# Reading a nanobody interface with a ribonuclease P protein

The target is the protein component of ribonuclease P from Ktedonobacteria, or possibly one domain of it: MRLRRSRDFQRIRQQGRSVASRLLVLAWAPTESDQVRVGFVVSRRIFKLATQRNRLKRLLSEAIRPCLPRLRSVDLVLIPRREALEADLQTLKAELQVLLRRARLLLANEASGRQRPAGSVHKGR

The starting binder is a nanobody: EVQLVESGGRLVRTGGSLRLSCAASGRTFRPSRYGWFRQAPGKEREVVAAIRWSNGNAWHADFVKGRFTISRDNAKNTVYLQMNSLKPEDTAVYYCAAIGRNSSTGRPVDYWGQGTQVTVSS

Structure prediction before any mutation:
Amino acid sequence: MRLRRSRDFQRIRQQGRSVASRLLVLAWAPTESDQVRVGFVVSRRIFKLATQRNRLKRLLSEAIRPCLPRLRSVDLVLIPRREALEADLQTLKAELQVLLRRARLLLANEASGRQRPAGSVHKGR
Amino acid sequence: EVQLVESGGRLVRTGGSLRLSCAASGRTFRPSRYGWFRQAPGKEREVVAAIRWSNGNAWHADFVKGRFTISRDNAKNTVYLQMNSLKPEDTAVYYCAAIGRNSSTGRPVDYWGQGTQVTVSS
């Protein structure tokens, strides 16, 4: 469930994709498992106090938890930016969901009528 | 190459129950998730429930939580949707969907079934 190995974080940084917002950076890479693993990178350069870093890890963990069943199987890293220090849980949840949708990691509603297959399936082949 | 065949849709009365089935076939199948979607006339196709194939972990949309249950049978390569306490608002064509692992195409669903109609009468 958790990413813990430095090797995994390096792989995601080197080979993964990312999207960012004012409060968060979201990075992810494919996984060989059928699970979602979540890691947190909370910068010591930006967040000087351990209590601040621990609080952000807890808030982000709480924010991502309801989304986990809807996520595609990926290795995912959440990286709070400076502005996240002043954000509350609801703000972090909302921004996280926007980023997850932009990254196409959440199952979401589909606009099925945009394109029909050529020779549409009108017989029971 | 994967075919998904839904079955079980029919007319039922408000408060009734119905179970949908989705049989998956095809040799090159290793979906990480299956899902149920529904589409009513004039509306977007909306996600109803999803299940992770490997461990059976399920998610249900809030509007069906407590009423619908997604499940799977590994041996039969089949996904189910148990629908209880049906309401007229549940009237829709229900689609089975399969989601592959590690898709980099940006497509959220890899395979769709043809759909099965569920109609809930007052």
């Amino acid at each position: 469930m958790r990413l813990r190995r430095s090797r995994d974080f390096q792989r995601i940084r080197q080979q993964g994709r990312s999207v960012a917002s004012r409060l968060l950076v979201l990075a992810w890479a494919p996984t060989e498992s059928d699970q979602v693993r979540v890691g947190f990178v909370v910068s010591r350069r930006i967040f000087k106090l351990a209590t601040q870093r621990n609080r952000l890890k807890r808030l982000l963990s709480e924010a991502i938890r309801p989304c986990l069943p809807r996520l595609r199987s990926v290795d995912l890293v959440l990286i709070p930016r400076r502005e996240a220090l002043e954000a509350d849980l609801q703000t972090l949840k909302a921004e996280l969901q926007v980023l997850l949708r932009r990254a196409r990691l959440l199952l979401a509603n589909e606009a099925s009528g945009r394109q029909r297959p050529a020779g549409s399936v009108h017989k029971g082949r | 190459e994967v075919q998904l065949v839904e079955s079980g849709g029919r007319l039922v009365r408000t408060g009734g129950s119905l179970r949908l089935s989705c049989a998956a076939s095809g040799r090159t199948f290793r979906p990480s998730r299956y899902g149920w979607f529904r589409q009513a006339p004039g509306k977007e196709r909306e996600v109803v429930a999803a299940i992770r194939w490997s461990n059976g972990n399920a998610w249900h949309a809030d509007f069906v939580k407590g009423r619908f249950t997604i499940s799977r049978d590994n041996a039969k390569n089949t996904v189910y949707l148990q629908m209880n306490s049906l309401k007229p608002e549940d009237t829709a064509v229900y689609y089975c969907a399969a989601i592959g692992r590690n898709s980099s195409t940006g497509r959220p669903v890899d395979y769709w079934g043809q759909g099965t109609q569920v109609t809930v009468s007052s």

The site combines target residues T31–V36, a helix and loop from P66 to S73, and a loop from R104 to S112. Numbering runs sequentially along each chain, with no antibody scheme, and all edits are in the binder. Nothing here is measured: the structures are predictions, and every outcome comes from comparing computed interfaces.

## CDR3 and the surface around target R72

How does R107G compare with the starting design? It is predicted to strengthen binding and becomes the incumbent, the design on which further edits are made. The binder's arginine only grazes target R72, whereas glycine makes a backbone hydrogen bond to it. The pose shifts, binder G100 also bonds to target R72, and binder P108 settles against target R104. Removing a bulky positive side chain probably lets the loop approach these arginines.

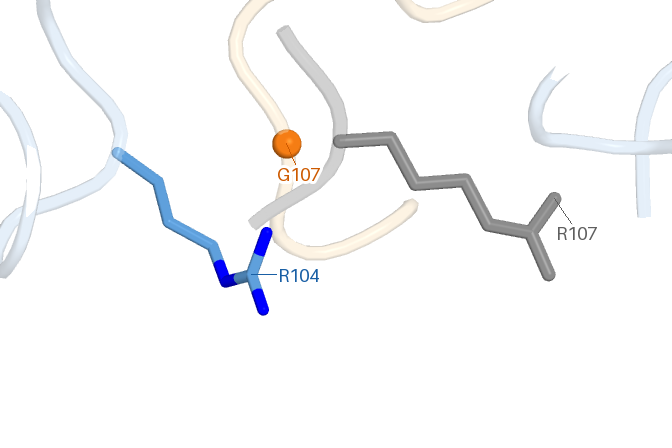
R107G is shown with target R104, with the old side chain in gray, the new residue in orange and the target in blue. Each close-up shows one of several predicted models, with close polar atoms joined by dashes; only those that persist from model to model count as bonds in the text.

What follows from lengthening an amide with N102Q? Predicted binding is about the same, so the incumbent stays. Asparagine rests against target P30 and makes a backbone hydrogen bond to target R72, which glutamine merely brushes. Binder R33 gains contact with that arginine, perhaps offsetting the loss.

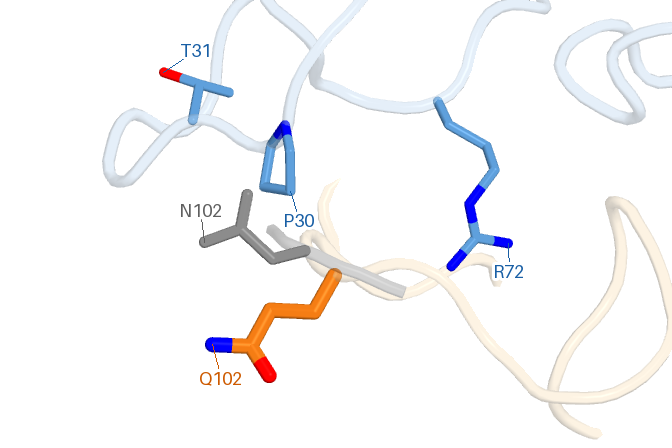
N102Q is shown with target P30, T31 and R72.

How does the candidate D110W fare? It is predicted to weaken binding greatly and is dropped. The aspartate forms a salt bridge with target R72, and with tryptophan the binder cannot be placed reliably. Loss of the charge pair is a likely cause, though the added bulk may also matter.

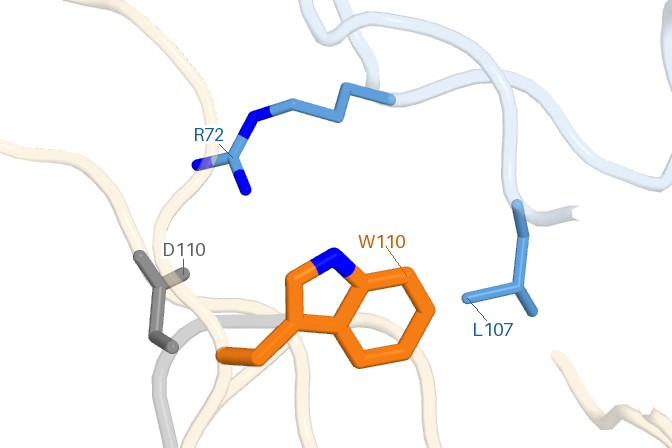
D110W, laid onto the earlier design's pose, is shown with target R72 and L107.

What does a proline do in S103P? The edit leaves predicted binding essentially unchanged and is not kept. Serine has only marginal contact with target R72. In a shifted pose, proline lies against target P30 and V74, and binder Q114 reaches target G119, so extra contacts need not mean a better design.

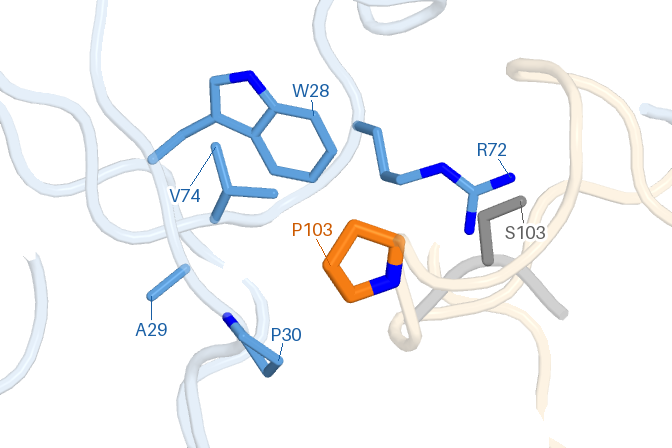
S103P is shown with target W28, A29, P30, R72 and V74.

What happens with V109W? A large weakening of binding is predicted, and valine stays. It scarcely touches target L107, and the tryptophan candidate has no dependable pose, so the contacts do not explain the result. There may simply be too little room for an indole ring.

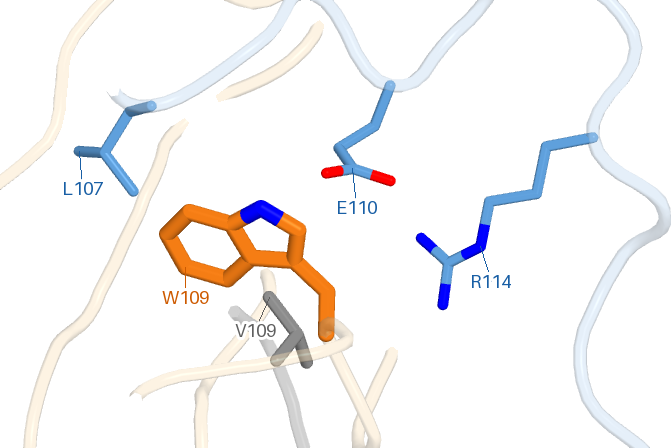
V109W is shown with target L107, E110 and R114.

## CDR1, CDR2 and the target's 68–73 stretch

How does R33P, in CDR1, compare? It is predicted to strengthen binding greatly, and this candidate becomes the incumbent. Arginine hydrogen-bonds to the backbone of target L71, while proline nestles against target R70, L71 and L107. As the pose shifts, binder A50 meets target R70, and target D34 gains a hydrogen bond from binder S32 and a salt bridge from binder R52. A backbone bond between binder R45 and target E110 is lost. A compact, uncharged residue plausibly suits this patch of leucines flanked by arginines.

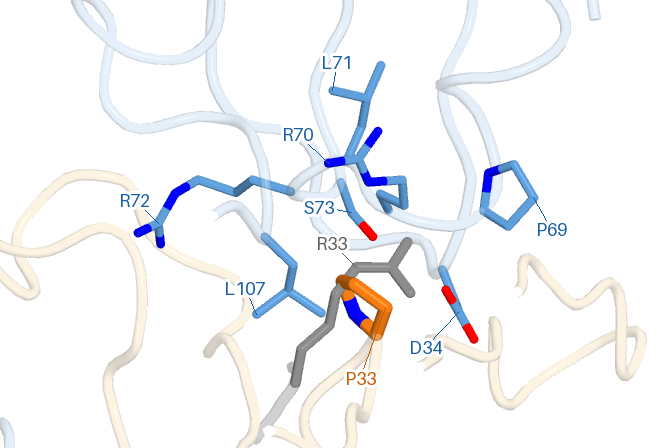
R33P is shown with target D34, P69–S73 and L107.

What is the effect of R52F in CDR2? Binding is predicted to weaken sharply, so arginine stays. It forms a salt bridge with target D34 and hydrogen-bonds to target S73 and the backbones of target L68 and L71. Phenylalanine instead leans on target Q35 and V36, and binder S32 and S54 lose their bonds to target D34. A ring with no hydrogen-bond donors apparently cannot replace a group that ties two target segments together.

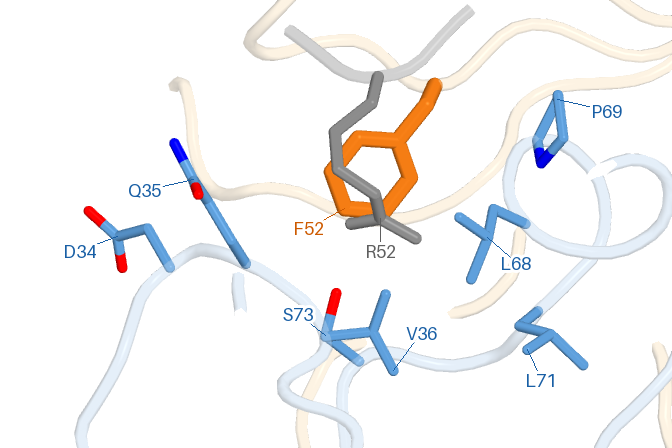
R52F is shown with target D34–V36, L68, P69, L71 and S73.

What do P33T/I99A do together? The pair is predicted to strengthen binding, and both edits enter the incumbent. Threonine keeps proline's contacts with target R70, L71 and L107 and adds a hydrogen bond to the L71 backbone. In CDR3, alanine keeps isoleucine's contact with target R72 but gives up target L107.

The pose moves again. Binder S32 switches its hydrogen bond from target D34 to S73, and binder R101 meets target S33. Binder R52 trades its salt bridge with target D34 for a bond to that residue's backbone, while binder S54 loses a bond to it. Threonine's mix of shape and polarity may help, but neither edit is tested alone, so neither can take the credit.

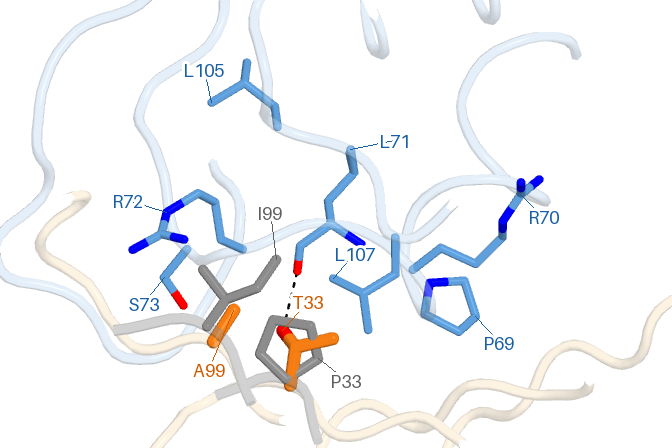
P33T/I99A is shown with target P69–S73, L105 and L107.

What comes of removing a methyl group with T33S? The edit is predicted to weaken binding, and threonine remains. Serine hydrogen-bonds to the backbones of target P69 and L71 but loses the close fit against target R70, L71 and L107. Binder R52 also loses its bond to the backbone of target D34. Taken with arginine and proline, this suggests that snug nonpolar contact matters more here than hydrogen bonding alone.

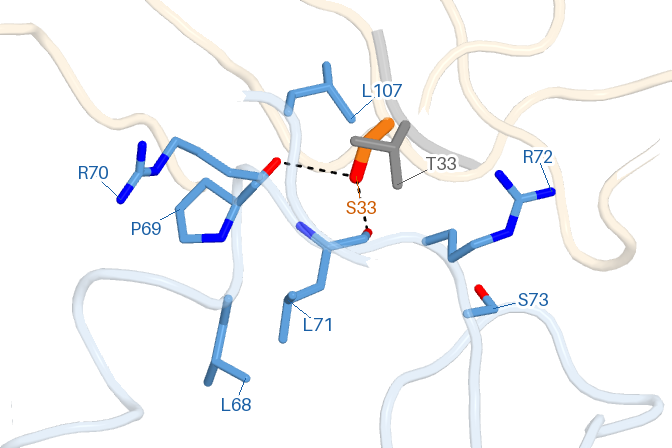
T33S is shown with target L68–S73 and L107.

## The target's 104–108 loop and 34–36 stretch

How does P108I, in CDR3, fare? Weaker binding is predicted, leaving the incumbent in place. Both residues make a backbone hydrogen bond to target R72 and touch target R104, but isoleucine exchanges proline's contacts with target L105 and L106 for one with L107. Proline may fit this loop better, or its ring may hold CDR3 in shape.

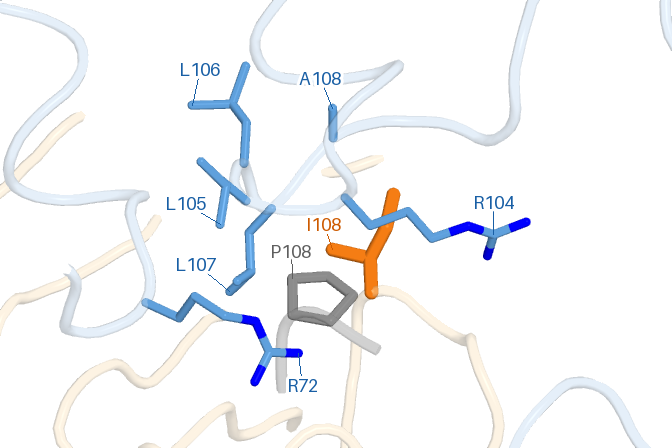
P108I is shown with target R72 and R104–A108.

Back in CDR2, what does R52W do? It is predicted to weaken binding and is set aside. Tryptophan lies against target Q35, V36 and L68 but makes none of arginine's hydrogen bonds to target S73 or the backbones of target D34, L68 and L71. Both aromatic candidates thus suggest that this position needs several donors on a long side chain.

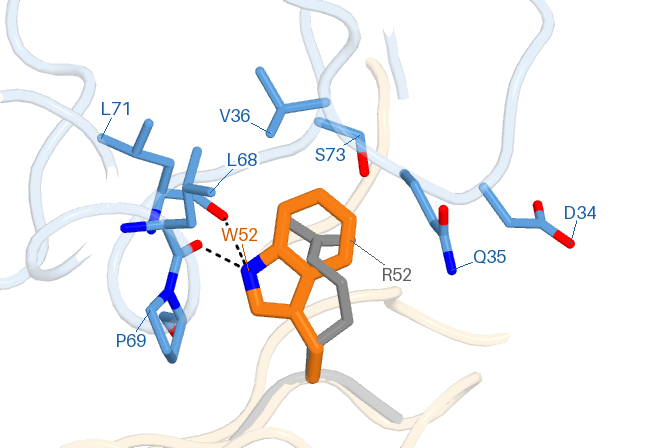
R52W is shown with target D34–V36, L68, P69, L71 and S73, with the old binder laid onto the new pose.

Where does P108Y stand? This candidate is expected to bind more weakly, so proline is retained. Tyrosine keeps only the contact with target R104, losing target L105, L106 and the backbone bond to target R72. Binder T33 also sits less closely against target L71. As with isoleucine, a larger side chain seems a poor substitute for proline's shape.

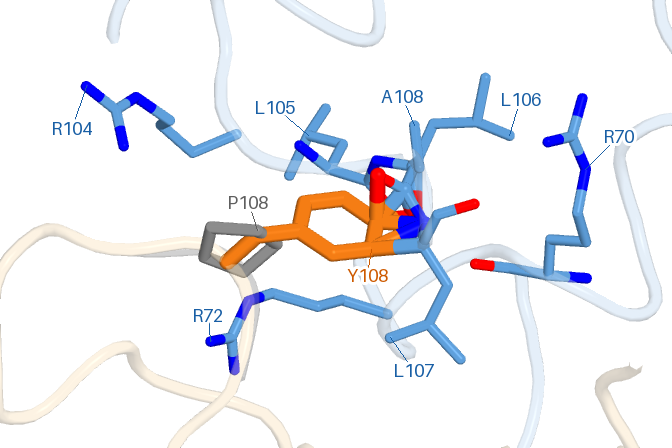
P108Y is shown with target R70, R72 and R104–A108, with the old binder laid onto the new pose.

## The target's 31–34 loop, R72 and the adjoining helix

What results from Y34V/R101L? Predicted binding holds about level, and neither edit is carried forward. At binder position 34, tyrosine and valine alike only skim target L107. Binder R101 bonds to the backbone of target E32 and touches target E32, S33 and S73, whereas leucine touches target D34.

Elsewhere, binder S32 and V109 gain contact with target R72 and L107, respectively. Binder T33 moves its hydrogen bond from the backbone of target L71 to that of P69, and binder N102 loses its bond to target R72. Gains and losses may cancel, and the separate effect of each edit is unknown.

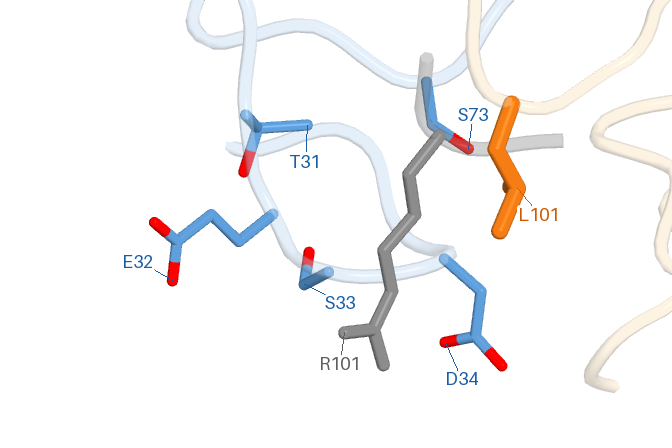
R101L is shown with target T31–D34 and S73.

What does adding a side chain with G100Q change? The modelled binding hardly moves, so glycine stays. Both residues make a backbone hydrogen bond to target R72, which probably explains the tolerance. Nearby, binder N102 exchanges its bond to target R72 for one to the backbone of target T31.

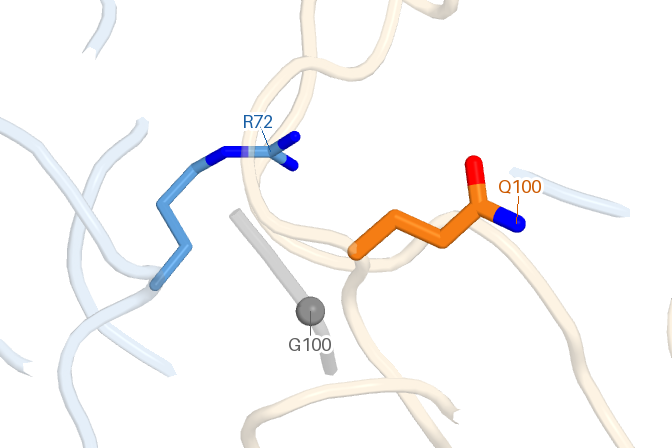
G100Q is shown with target R72.

How does W59G, in CDR2, compare? It is predicted to weaken binding severely and is not kept. Tryptophan covers target P69 and R70 on the helix, while glycine hardly reaches P69. The broad ring likely provides a contact surface that the bare backbone cannot.

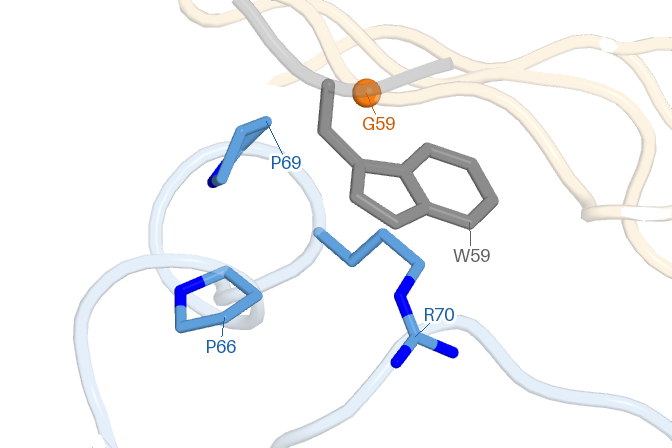
W59G is shown with target P66, P69 and R70.

## The whole interface

The best design in the series carries R33T/I99A/R107G relative to the start. It has a confidently modelled interface and is predicted to bind far more strongly than the starting nanobody.

Its sequence is: EVQLVESGGRLVRTGGSLRLSCAASGRTFRPSTYGWFRQAPGKEREVVAAIRWSNGNAWHADFVKGRFTISRDNAKNTVYLQMNSLKPEDTAVYYCAAAGRNSSTGGPVDYWGQGTQVTVSS

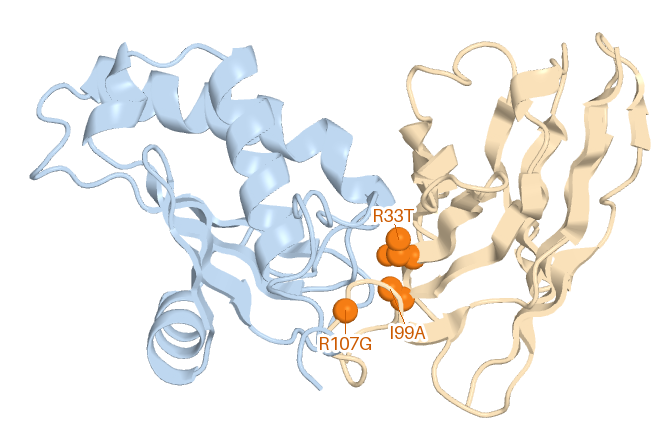
The final complex is shown with the target in pale blue, the binder in pale orange and the side chains that differ from the start as orange spheres.

The predictions favor a CDR3 that surrounds target R72, with an acidic side chain at binder D110 and backbone hydrogen bonds from binder G100, N102, G107 and P108. They prefer glycine to arginine at binder position 107, and proline at 108 against target R104–L106.

Along target L68–S73, they favor a compact residue with some nonpolar surface at binder position 33, such as threonine or proline. They also favor arginine at binder position 52 for its hydrogen bonds, and tryptophan at 59 to cover the helix. Binder framework residues F37 and V47 add contacts with target L107 and A108, though no candidate tests them.

The edits tried at binder positions 34 and 100–103 make little predicted difference. The binder changes that the predictions disfavor are aromatic rings at 52, arginine or serine at 33, larger residues at 108, tryptophan at 109 or 110, and removal of the side chain at 59.